Researcher: Our target is a carrier domain-containing protein from a Myxococcales bacterium. The site mixes greasy helix and loop surfaces with charged side chains, so how does an antibody Fv cover the former without stranding the latter?

The target sequence is MNELDKVALEALAARVAREPSALVPEQRLEEDLRLGSKGLFLLALEVGDALGRVMTFDALATIRTVGDFMALVRSAPTDDEAFQGEPVPSLVPSFVAASSG

The starting Fv is VH: EVKLLESGPGLVQPSQTLSLTCTVSGFSLTNSAISWVRQPPGKGLEWIAAIWQDGTTEYNSALKSRLSINRDTSKSQVFLKMNSLQTEDTAIYFCTRDKLNSPLFYWGPGTMVTVSS VL: DIQMTQSPPSLSASLGDKVTITCQASQDVDDALAWYQQKPGKAPRQLIRYAELRSLGTPSRFSGSGSGRDFSFSISNVASEDIASYYCLQYNNGFTFGAGTKLEIK

A model of the two together, with the target as the first chain:
Amino acid sequence: MNELDKVALEALAARVAREPSALVPEQRLEEDLRLGSKGLFLLALEVGDALGRVMTFDALATIRTVGDFMALVRSAPTDDEAFQGEPVPSLVPSFVAASSG
Amino acid sequence: EVKLLESGPGLVQPSQTLSLTCTVSGFSLTNSAISWVRQPPGKGLEWIAAIWQDGTTEYNSALKSRLSINRDTSKSQVFLKMNSLQTEDTAIYFCTRDKLNSPLFYWGPGTMVTVSS
Amino acid sequence: DIQMTQSPPSLSASLGDKVTITCQASQDVDDALAWYQQKPGKAPRQLIRYAELRSLGTPSRFSGSGSGRDFSFSISNVASEDIASYYCLQYNNGFTFGAGTKLEIK
């Protein structure tokens, strides 16, 4: 398991109170692991900090499973790529308003 | 590597205008908000002004009448002006930048401004 | 304008203690609350954002909780390197710091 996968999987496992070995790609984040959209966003911030990568709210809204999250982490741009180009239009969502759950 | 560096006059007299510059590197000012935060000796942090990615500005309401914030994006510089200085404006002045989804994450080392006759 | 009331203004603790600092907002700031540590002569360092999310490099003995108007920050197993001032920041609408809490170690 590569470094990206290890960091992301361990962080996910800790947040959902599972062992990393108990997580499989087809598990659904909300339905099976009780990780809602706000919890997923906070997880993505934590993982993004650790890996120097940026995951947007719009991208996170498209994922459903552990496998989807892992794939998003692998494909997310680095901080350098995100800050040196034009911002992705969804990079500054009003997540404070979206966190009303 | 993100860096911020404040520069200013050090010592100024009451009633004068303070001019501070924050020089940044490692990012574009059009992609990040820059704030100014000050701290009087032995006292707490006070946010005083911001300039946002789109160039809009925001000010601490108690200081707004004396402040202006501007930038030159081509020189990677943000400028703060404060009119009608008083001795109570003596403080370390920091410039600081948000990280994506993280407020006031990167800080300069600060510059001391002493307002004294 | 949003006011932040931080208490206590100072704390004295022994090594290994648990200490708690609180911040109360004058209006609902949702989860938009951060905590900063400032050691003497240094710029502040963010420890926590979104009320509970530790920033990279923040030791696990630092924790935060709360939402809306009432927030807490705790240091478990206080160590000598924790001598600092601590500030909350609301960032829901503009930016407002709490007045700070100075932590001393006996």

Modeller: Numbering runs sequentially along each chain. All structures and outcomes here come from computation, with nothing measured experimentally.

Researcher: What does heavy Arg97→Asn + light Arg49→Asn do?

Modeller: It scores below the start and has no reliable pose. Heavy Arg97 only grazes target Phe83, but light Arg49 forms a salt bridge with target Asp49, which short, neutral Asn cannot reproduce.

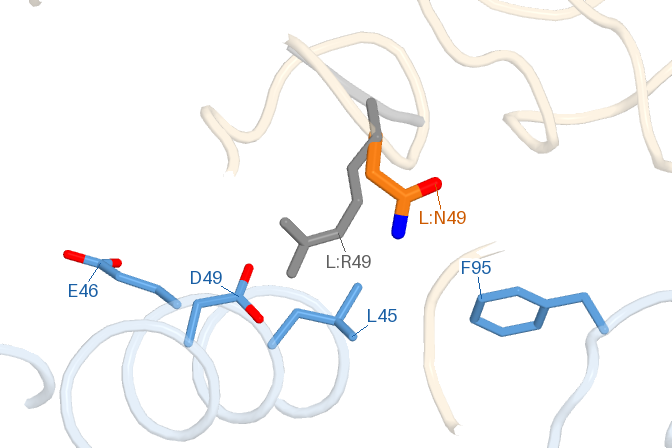
Light Arg49→Asn near target Leu45 and Asp49, with the old side chain gray, the new orange and target residues blue. Throughout, dashed lines are the polar contacts of just the one model drawn; the description keeps to bonds found in a majority of the models.

Researcher: And light Asp30→Ser + light Asp31→Lys?

Modeller: This is a poorer predicted binder, again without a dependable pose. Light Asp30 originally hydrogen-bonds to target Ser99, and light Asp31 pairs with target Lys38. Lysine facing lysine probably repels.

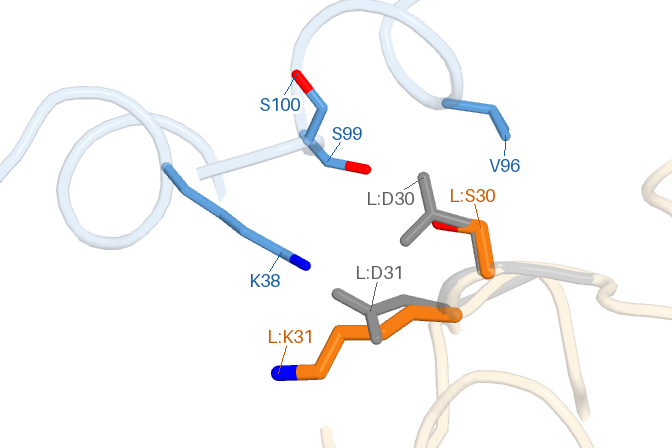
Light Asp30→Ser + light Asp31→Lys, overlaid on the earlier pose, near target Lys38 and Ser99.

Researcher: What about heavy Asn101→Tyr + light Asn93→Ser?

Modeller: It scores far above the start and becomes the best design so far. Heavy Tyr101 keeps Asn's contacts with target Phe41 and Leu45, adds Thr56 and Pro93, and hydrogen-bonds to the Phe57 backbone. A ring with a polar tip seems suited to this greasy patch edged by backbone. Light 93 makes no lasting contact, but the mutations arrive together and the pose shifts, so credit is uncertain.

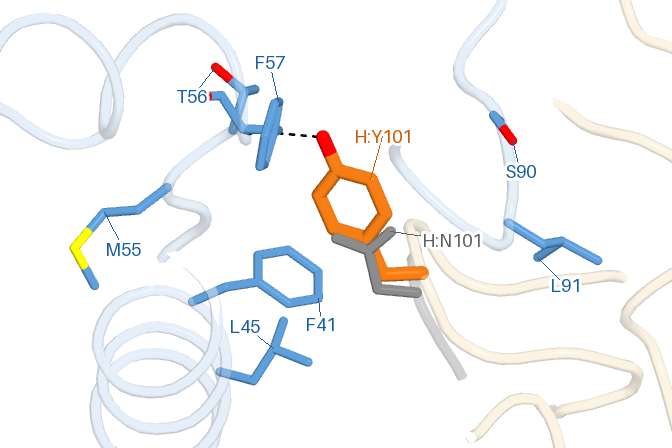
Heavy Asn101→Tyr among target Phe41, Leu45, Thr56 and Phe57.

Researcher: Heavy Asp54→Phe + heavy Tyr101→Met?

Modeller: The mutant falls far below the best design so far, with no trustworthy pose. Met is hydrophobic but lacks Tyr's ring and hydroxyl, while Phe adds bulk where heavy Asp54 meets target Val88.

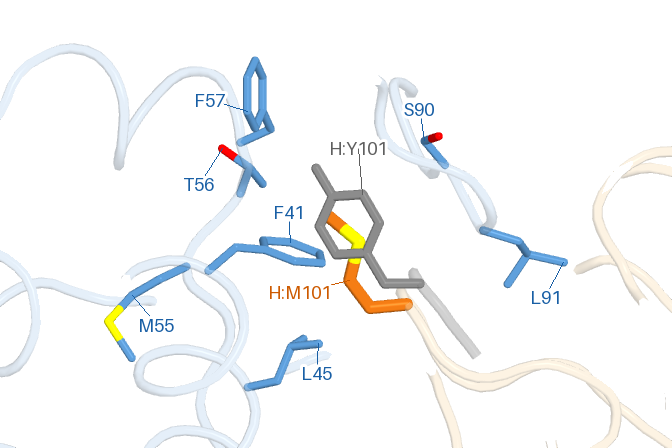
Heavy Tyr101→Met near target Phe41, Leu45 and Phe57.

Researcher: How does heavy Tyr101→Asp + light Tyr91→Phe fare?

Modeller: It is a much poorer predicted binder, and its placement is unresolved. Burying Asp's charge beside target Phe41 and Leu45 is probably costly. Light Tyr91, which lies against target Leu91 and Val92, loses only its hydroxyl.

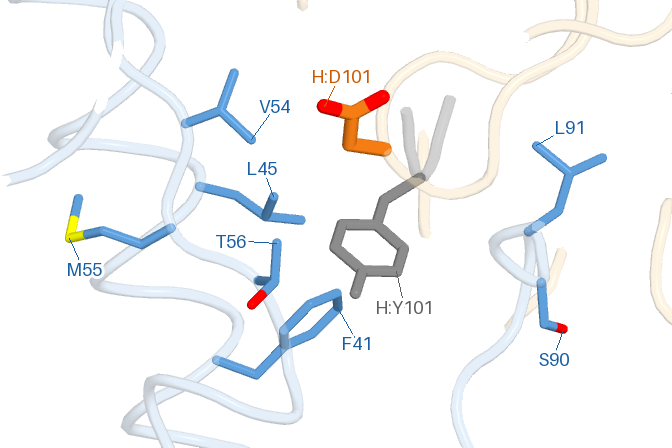
Heavy Tyr101→Asp, overlaid on the earlier pose, near target Phe41 and Leu45.

Researcher: Heavy Asp54→Tyr + heavy Tyr101→Asn?

Modeller: This scores far lower, with no clear pose. Restoring Asn presumably gives up Tyr's reach to target Thr56 and Phe57, though the new ring at heavy 54 could also interfere.

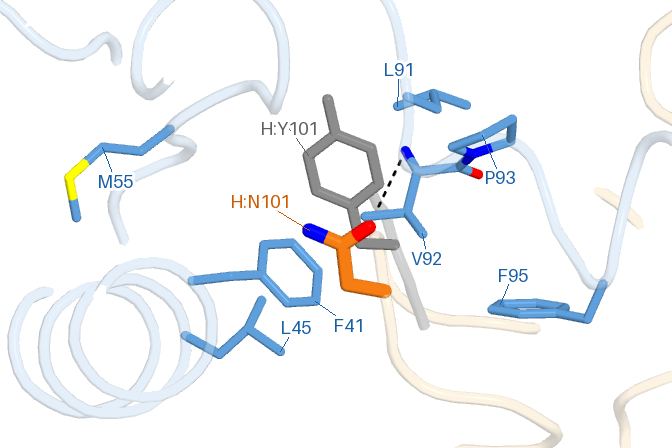
Heavy Tyr101→Asn near target Phe41, Leu45 and Pro93.

Researcher: And heavy Tyr101→Trp + light Leu53→Phe?

Modeller: Predicted binding is much poorer, and no pose is convincing. Both side chains grow where their predecessors already touch target Leu45, so crowding is plausible. Trp also lacks Tyr's hydroxyl.

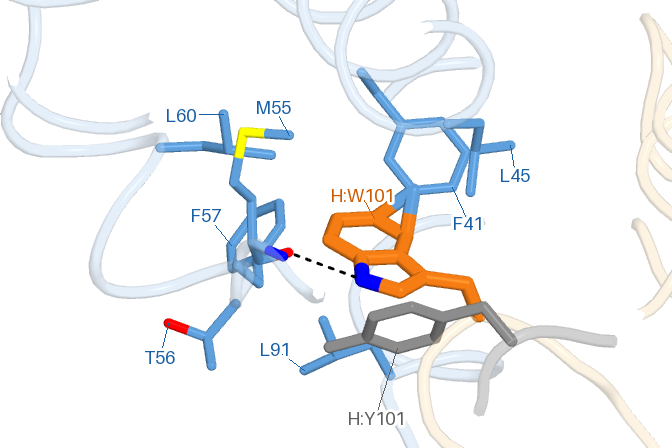
Heavy Tyr101→Trp near target Phe41, Leu45 and Phe57.

Researcher: What happens with heavy Arg97→Pro + light Tyr91→Lys?

Modeller: It scores far below the best design so far, with no settled pose. Lys brings charge to where light Tyr91 covers target Leu91 and Val92, and proline may distort the base of heavy CDR3.

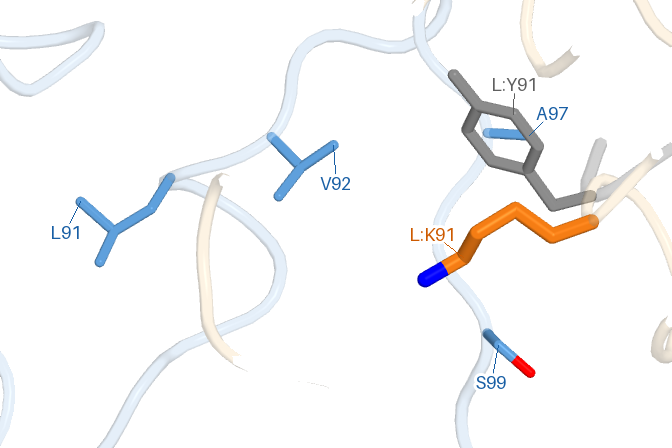
Light Tyr91→Lys near target Leu91 and Val92.

Researcher: Heavy Arg97→Lys + light Phe95→Tyr?

Modeller: This is a better predicted binder, and both mutations carry forward. Heavy Lys97 forms a salt bridge with target Asp80, whereas Arg only brushes Phe83. Light Tyr95 touches target Leu91 less than Phe does, while heavy Ala33 and Gln53 gain contacts with target Phe83. The gain may be spread across these changes.

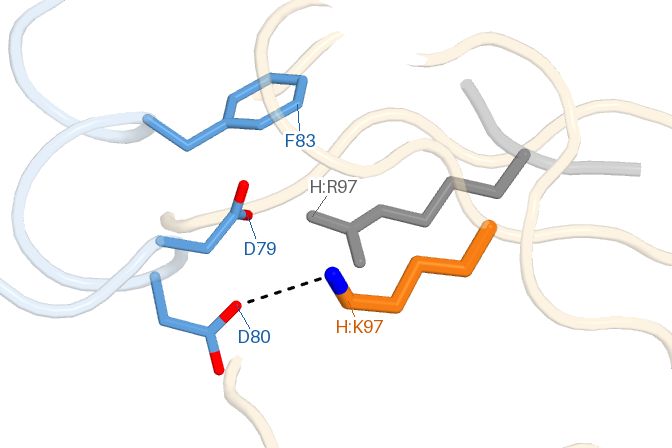
Heavy Arg97→Lys near target Asp79, Asp80 and Phe83.

Researcher: Heavy Trp52→Asp + heavy Tyr101→Gln?

Modeller: That mutant scores far lower. Heavy Asp52 loses Trp's packing against target Val88, Pro89 and Leu91. Heavy Gln101 hydrogen-bonds to the target Met55 backbone, but of Tyr's packing partners it keeps only Leu45. A hydrogen bond apparently cannot replace that much nonpolar contact.

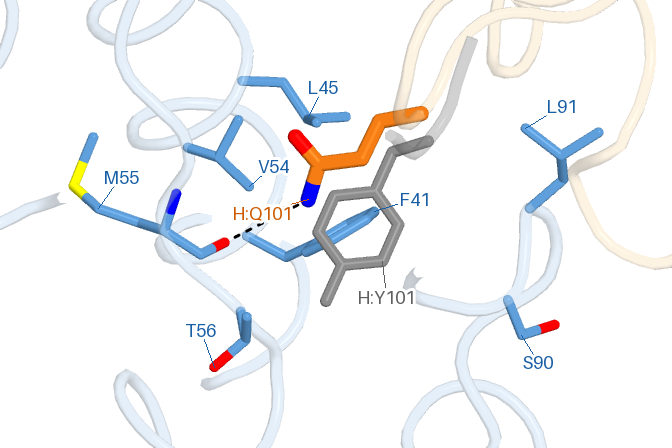
Heavy Tyr101→Gln near target Leu45 and Met55.

Researcher: What about heavy Leu100→Ala + light Ser55→Ile?

Modeller: It scores below the best design so far. Heavy Leu100 reaches target Val54, Ala82, Phe83 and Glu86, with a backbone hydrogen bond to Asp79. Ala keeps only Val54, probably leaving space unfilled. Light 55 skims target Asp49 either way.

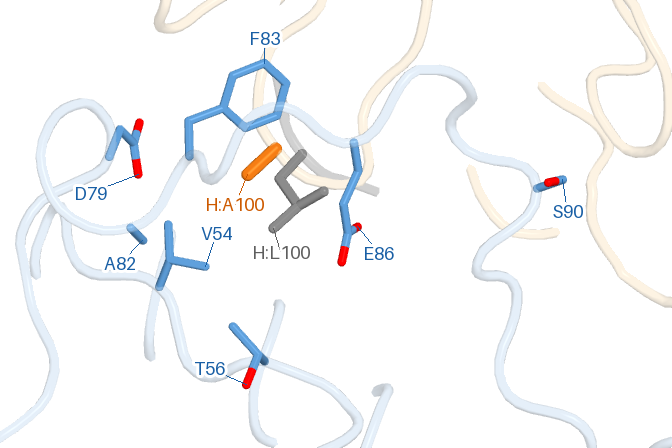
Heavy Leu100→Ala near target Val54, Ala82 and Phe83.

Researcher: Heavy Asp54→Leu + light Tyr95→Leu?

Modeller: The result is a much poorer predicted binder. Heavy 54 loses a faint contact with target Val88, and light 95 still grazes target Leu91, which hardly explains the drop. The effect may be indirect, since heavy Gln53 loses backbone hydrogen bonds to target Phe83 and Glu86.

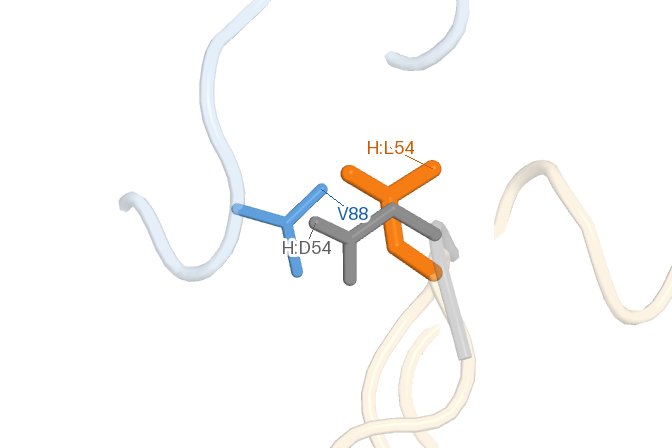
Heavy Asp54→Leu beside target Val88.

Researcher: And heavy Ser32→Tyr + heavy Lys99→Asn?

Modeller: It scores far lower and lacks a reliable pose. Asn removes the charge that pairs heavy Lys99 with target Asp49, and Tyr may not fit where heavy Ser32 brushes target Phe83.

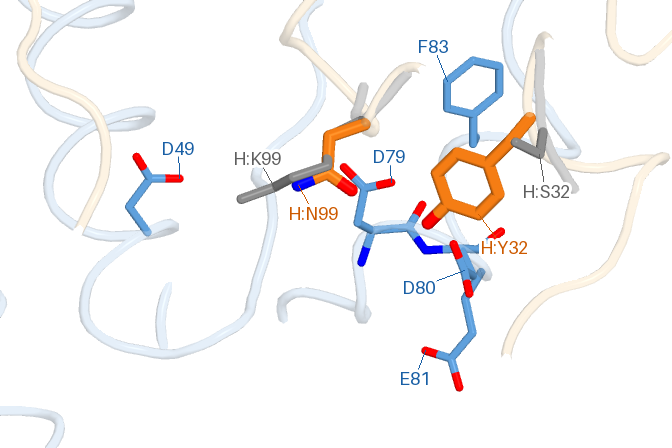
Heavy Ser32→Tyr + heavy Lys99→Asn, overlaid on the earlier pose, near target Asp49, Asp79 and Phe83.

Researcher: Heavy Lys97→Arg + light Leu53→Ile?

Modeller: This lands far below the best design so far. Yet heavy Arg97 keeps the salt bridge with target Asp80, and light Ile53 touches target Leu42 as well as Leu45. Those contacts do not explain it, though heavy Ala33, Gln53 and Asp98 lose contacts with target Phe83.

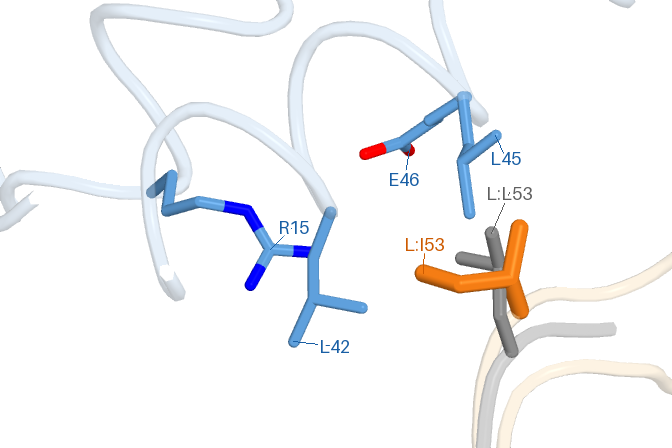
Light Leu53→Ile near target Leu42 and Leu45.

Researcher: How about heavy Leu100→Ile + light Ala51→Val?

Modeller: It scores above the best design so far and replaces it. Heavy Ile100 keeps target Val54 and Phe83, trading Leu's other contacts for Pro89. The pose shifts, bringing heavy Tyr101 against target Pro89 and heavy Pro103 against target Leu91. Ile's branching may fit better, but light Val51, despite having no stable target contact, could contribute indirectly.

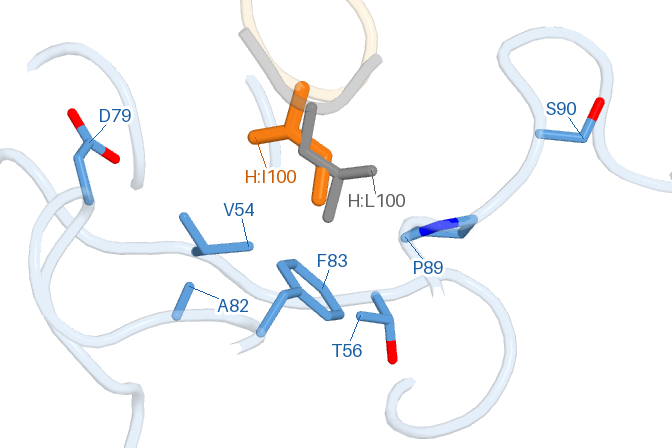
Heavy Leu100→Ile near target Val54, Phe83 and Pro89.

Researcher: Heavy Trp52→Asn + light Tyr91→Phe?

Modeller: It scores about level, so neither mutation is kept. In this pose heavy 52 is off the target, and light Phe91 covers target Leu91 as Tyr does, suggesting the hydroxyl is dispensable here.

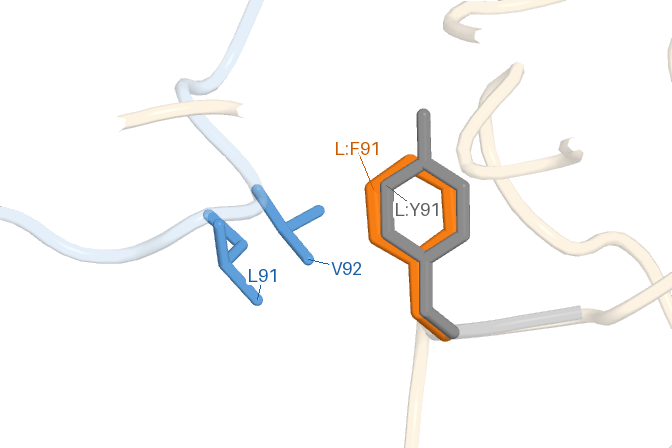
Light Tyr91→Phe beside target Leu91 and Val92.

Researcher: Heavy Asn31→Phe + light Arg49→Asn?

Modeller: This is a far poorer predicted binder. Heavy Phe31 packs more closely than Asn against target Phe83 and Gln84, but light Asn49 loses the salt bridge to target Asp49 and the pose shifts. Both mutants lacking that arginine decline, which suggests it matters, though neither isolates it.

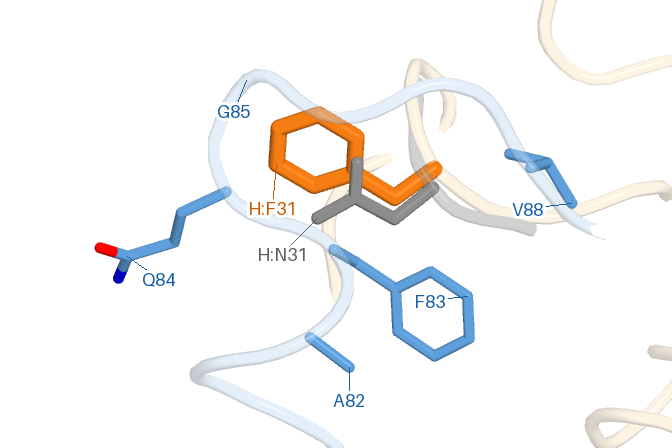
Heavy Asn31→Phe near target Phe83, Gln84 and Val88.

Researcher: And heavy Tyr101→Ala + light Tyr50→His?

Modeller: It scores far lower, with no credible pose. Both tyrosines cover target Phe41 and Leu45 and hydrogen-bond to target backbone, heavy Tyr101 at Phe57 and light Tyr50 at Leu91. Ala and the smaller, more polar His probably leave that patch poorly covered.

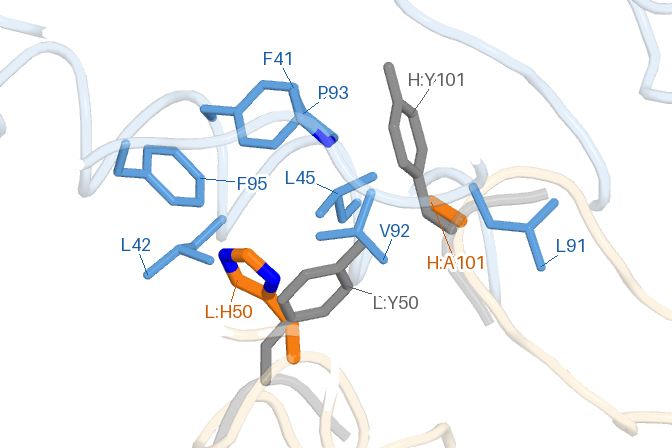
Heavy Tyr101→Ala + light Tyr50→His near target Phe41, Leu42, Leu45 and Leu91.

Researcher: Which design comes out best overall?

Modeller: The one carrying heavy Arg97→Lys + heavy Leu100→Ile + heavy Asn101→Tyr + light Ala51→Val + light Asn93→Ser + light Phe95→Tyr. It scores far above the start, with a confidently predicted interface.

Its sequence is VH: EVKLLESGPGLVQPSQTLSLTCTVSGFSLTNSAISWVRQPPGKGLEWIAAIWQDGTTEYNSALKSRLSINRDTSKSQVFLKMNSLQTEDTAIYFCTKDKIYSPLFYWGPGTMVTVSS VL: DIQMTQSPPSLSASLGDKVTITCQASQDVDDALAWYQQKPGKAPRQLIRYVELRSLGTPSRFSGSGSGRDFSFSISNVASEDIASYYCLQYNSGYTFGAGTKLEIK

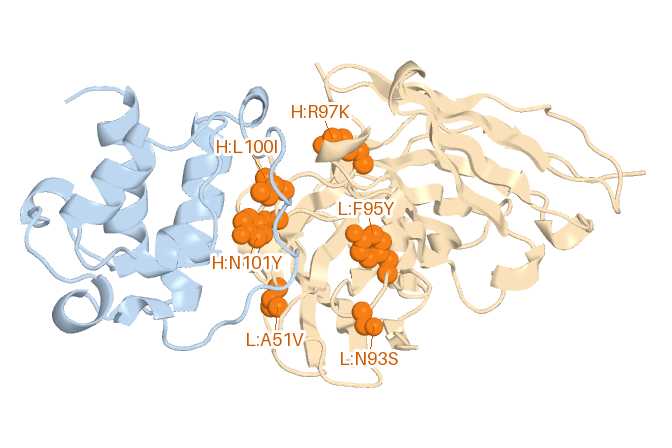
The final complex, with the target pale blue, the binder pale orange and side chains differing from the start as orange spheres.

Researcher: So what does this target want?

Modeller: The predictions favor tyrosines at heavy 101 and light 50, covering target Phe41 and Leu45 while hydrogen-bonding to backbone. Around them, they favor Ile at heavy 100 against target Val54, Phe83 and Pro89, Leu at light 53 against target Leu42 and Leu45, and an aromatic ring at light 91 against target Leu91. Favored charges are complementary: heavy Lys99 and light Arg49 for target Asp49, and light Asp31 for target Lys38.

They disfavor replacing heavy Tyr101, trimming heavy 100 to Ala, putting large hydrophobic residues at heavy 54, and removing or reversing those charges. Every mutant changes two residues, so each single-position preference remains an inference.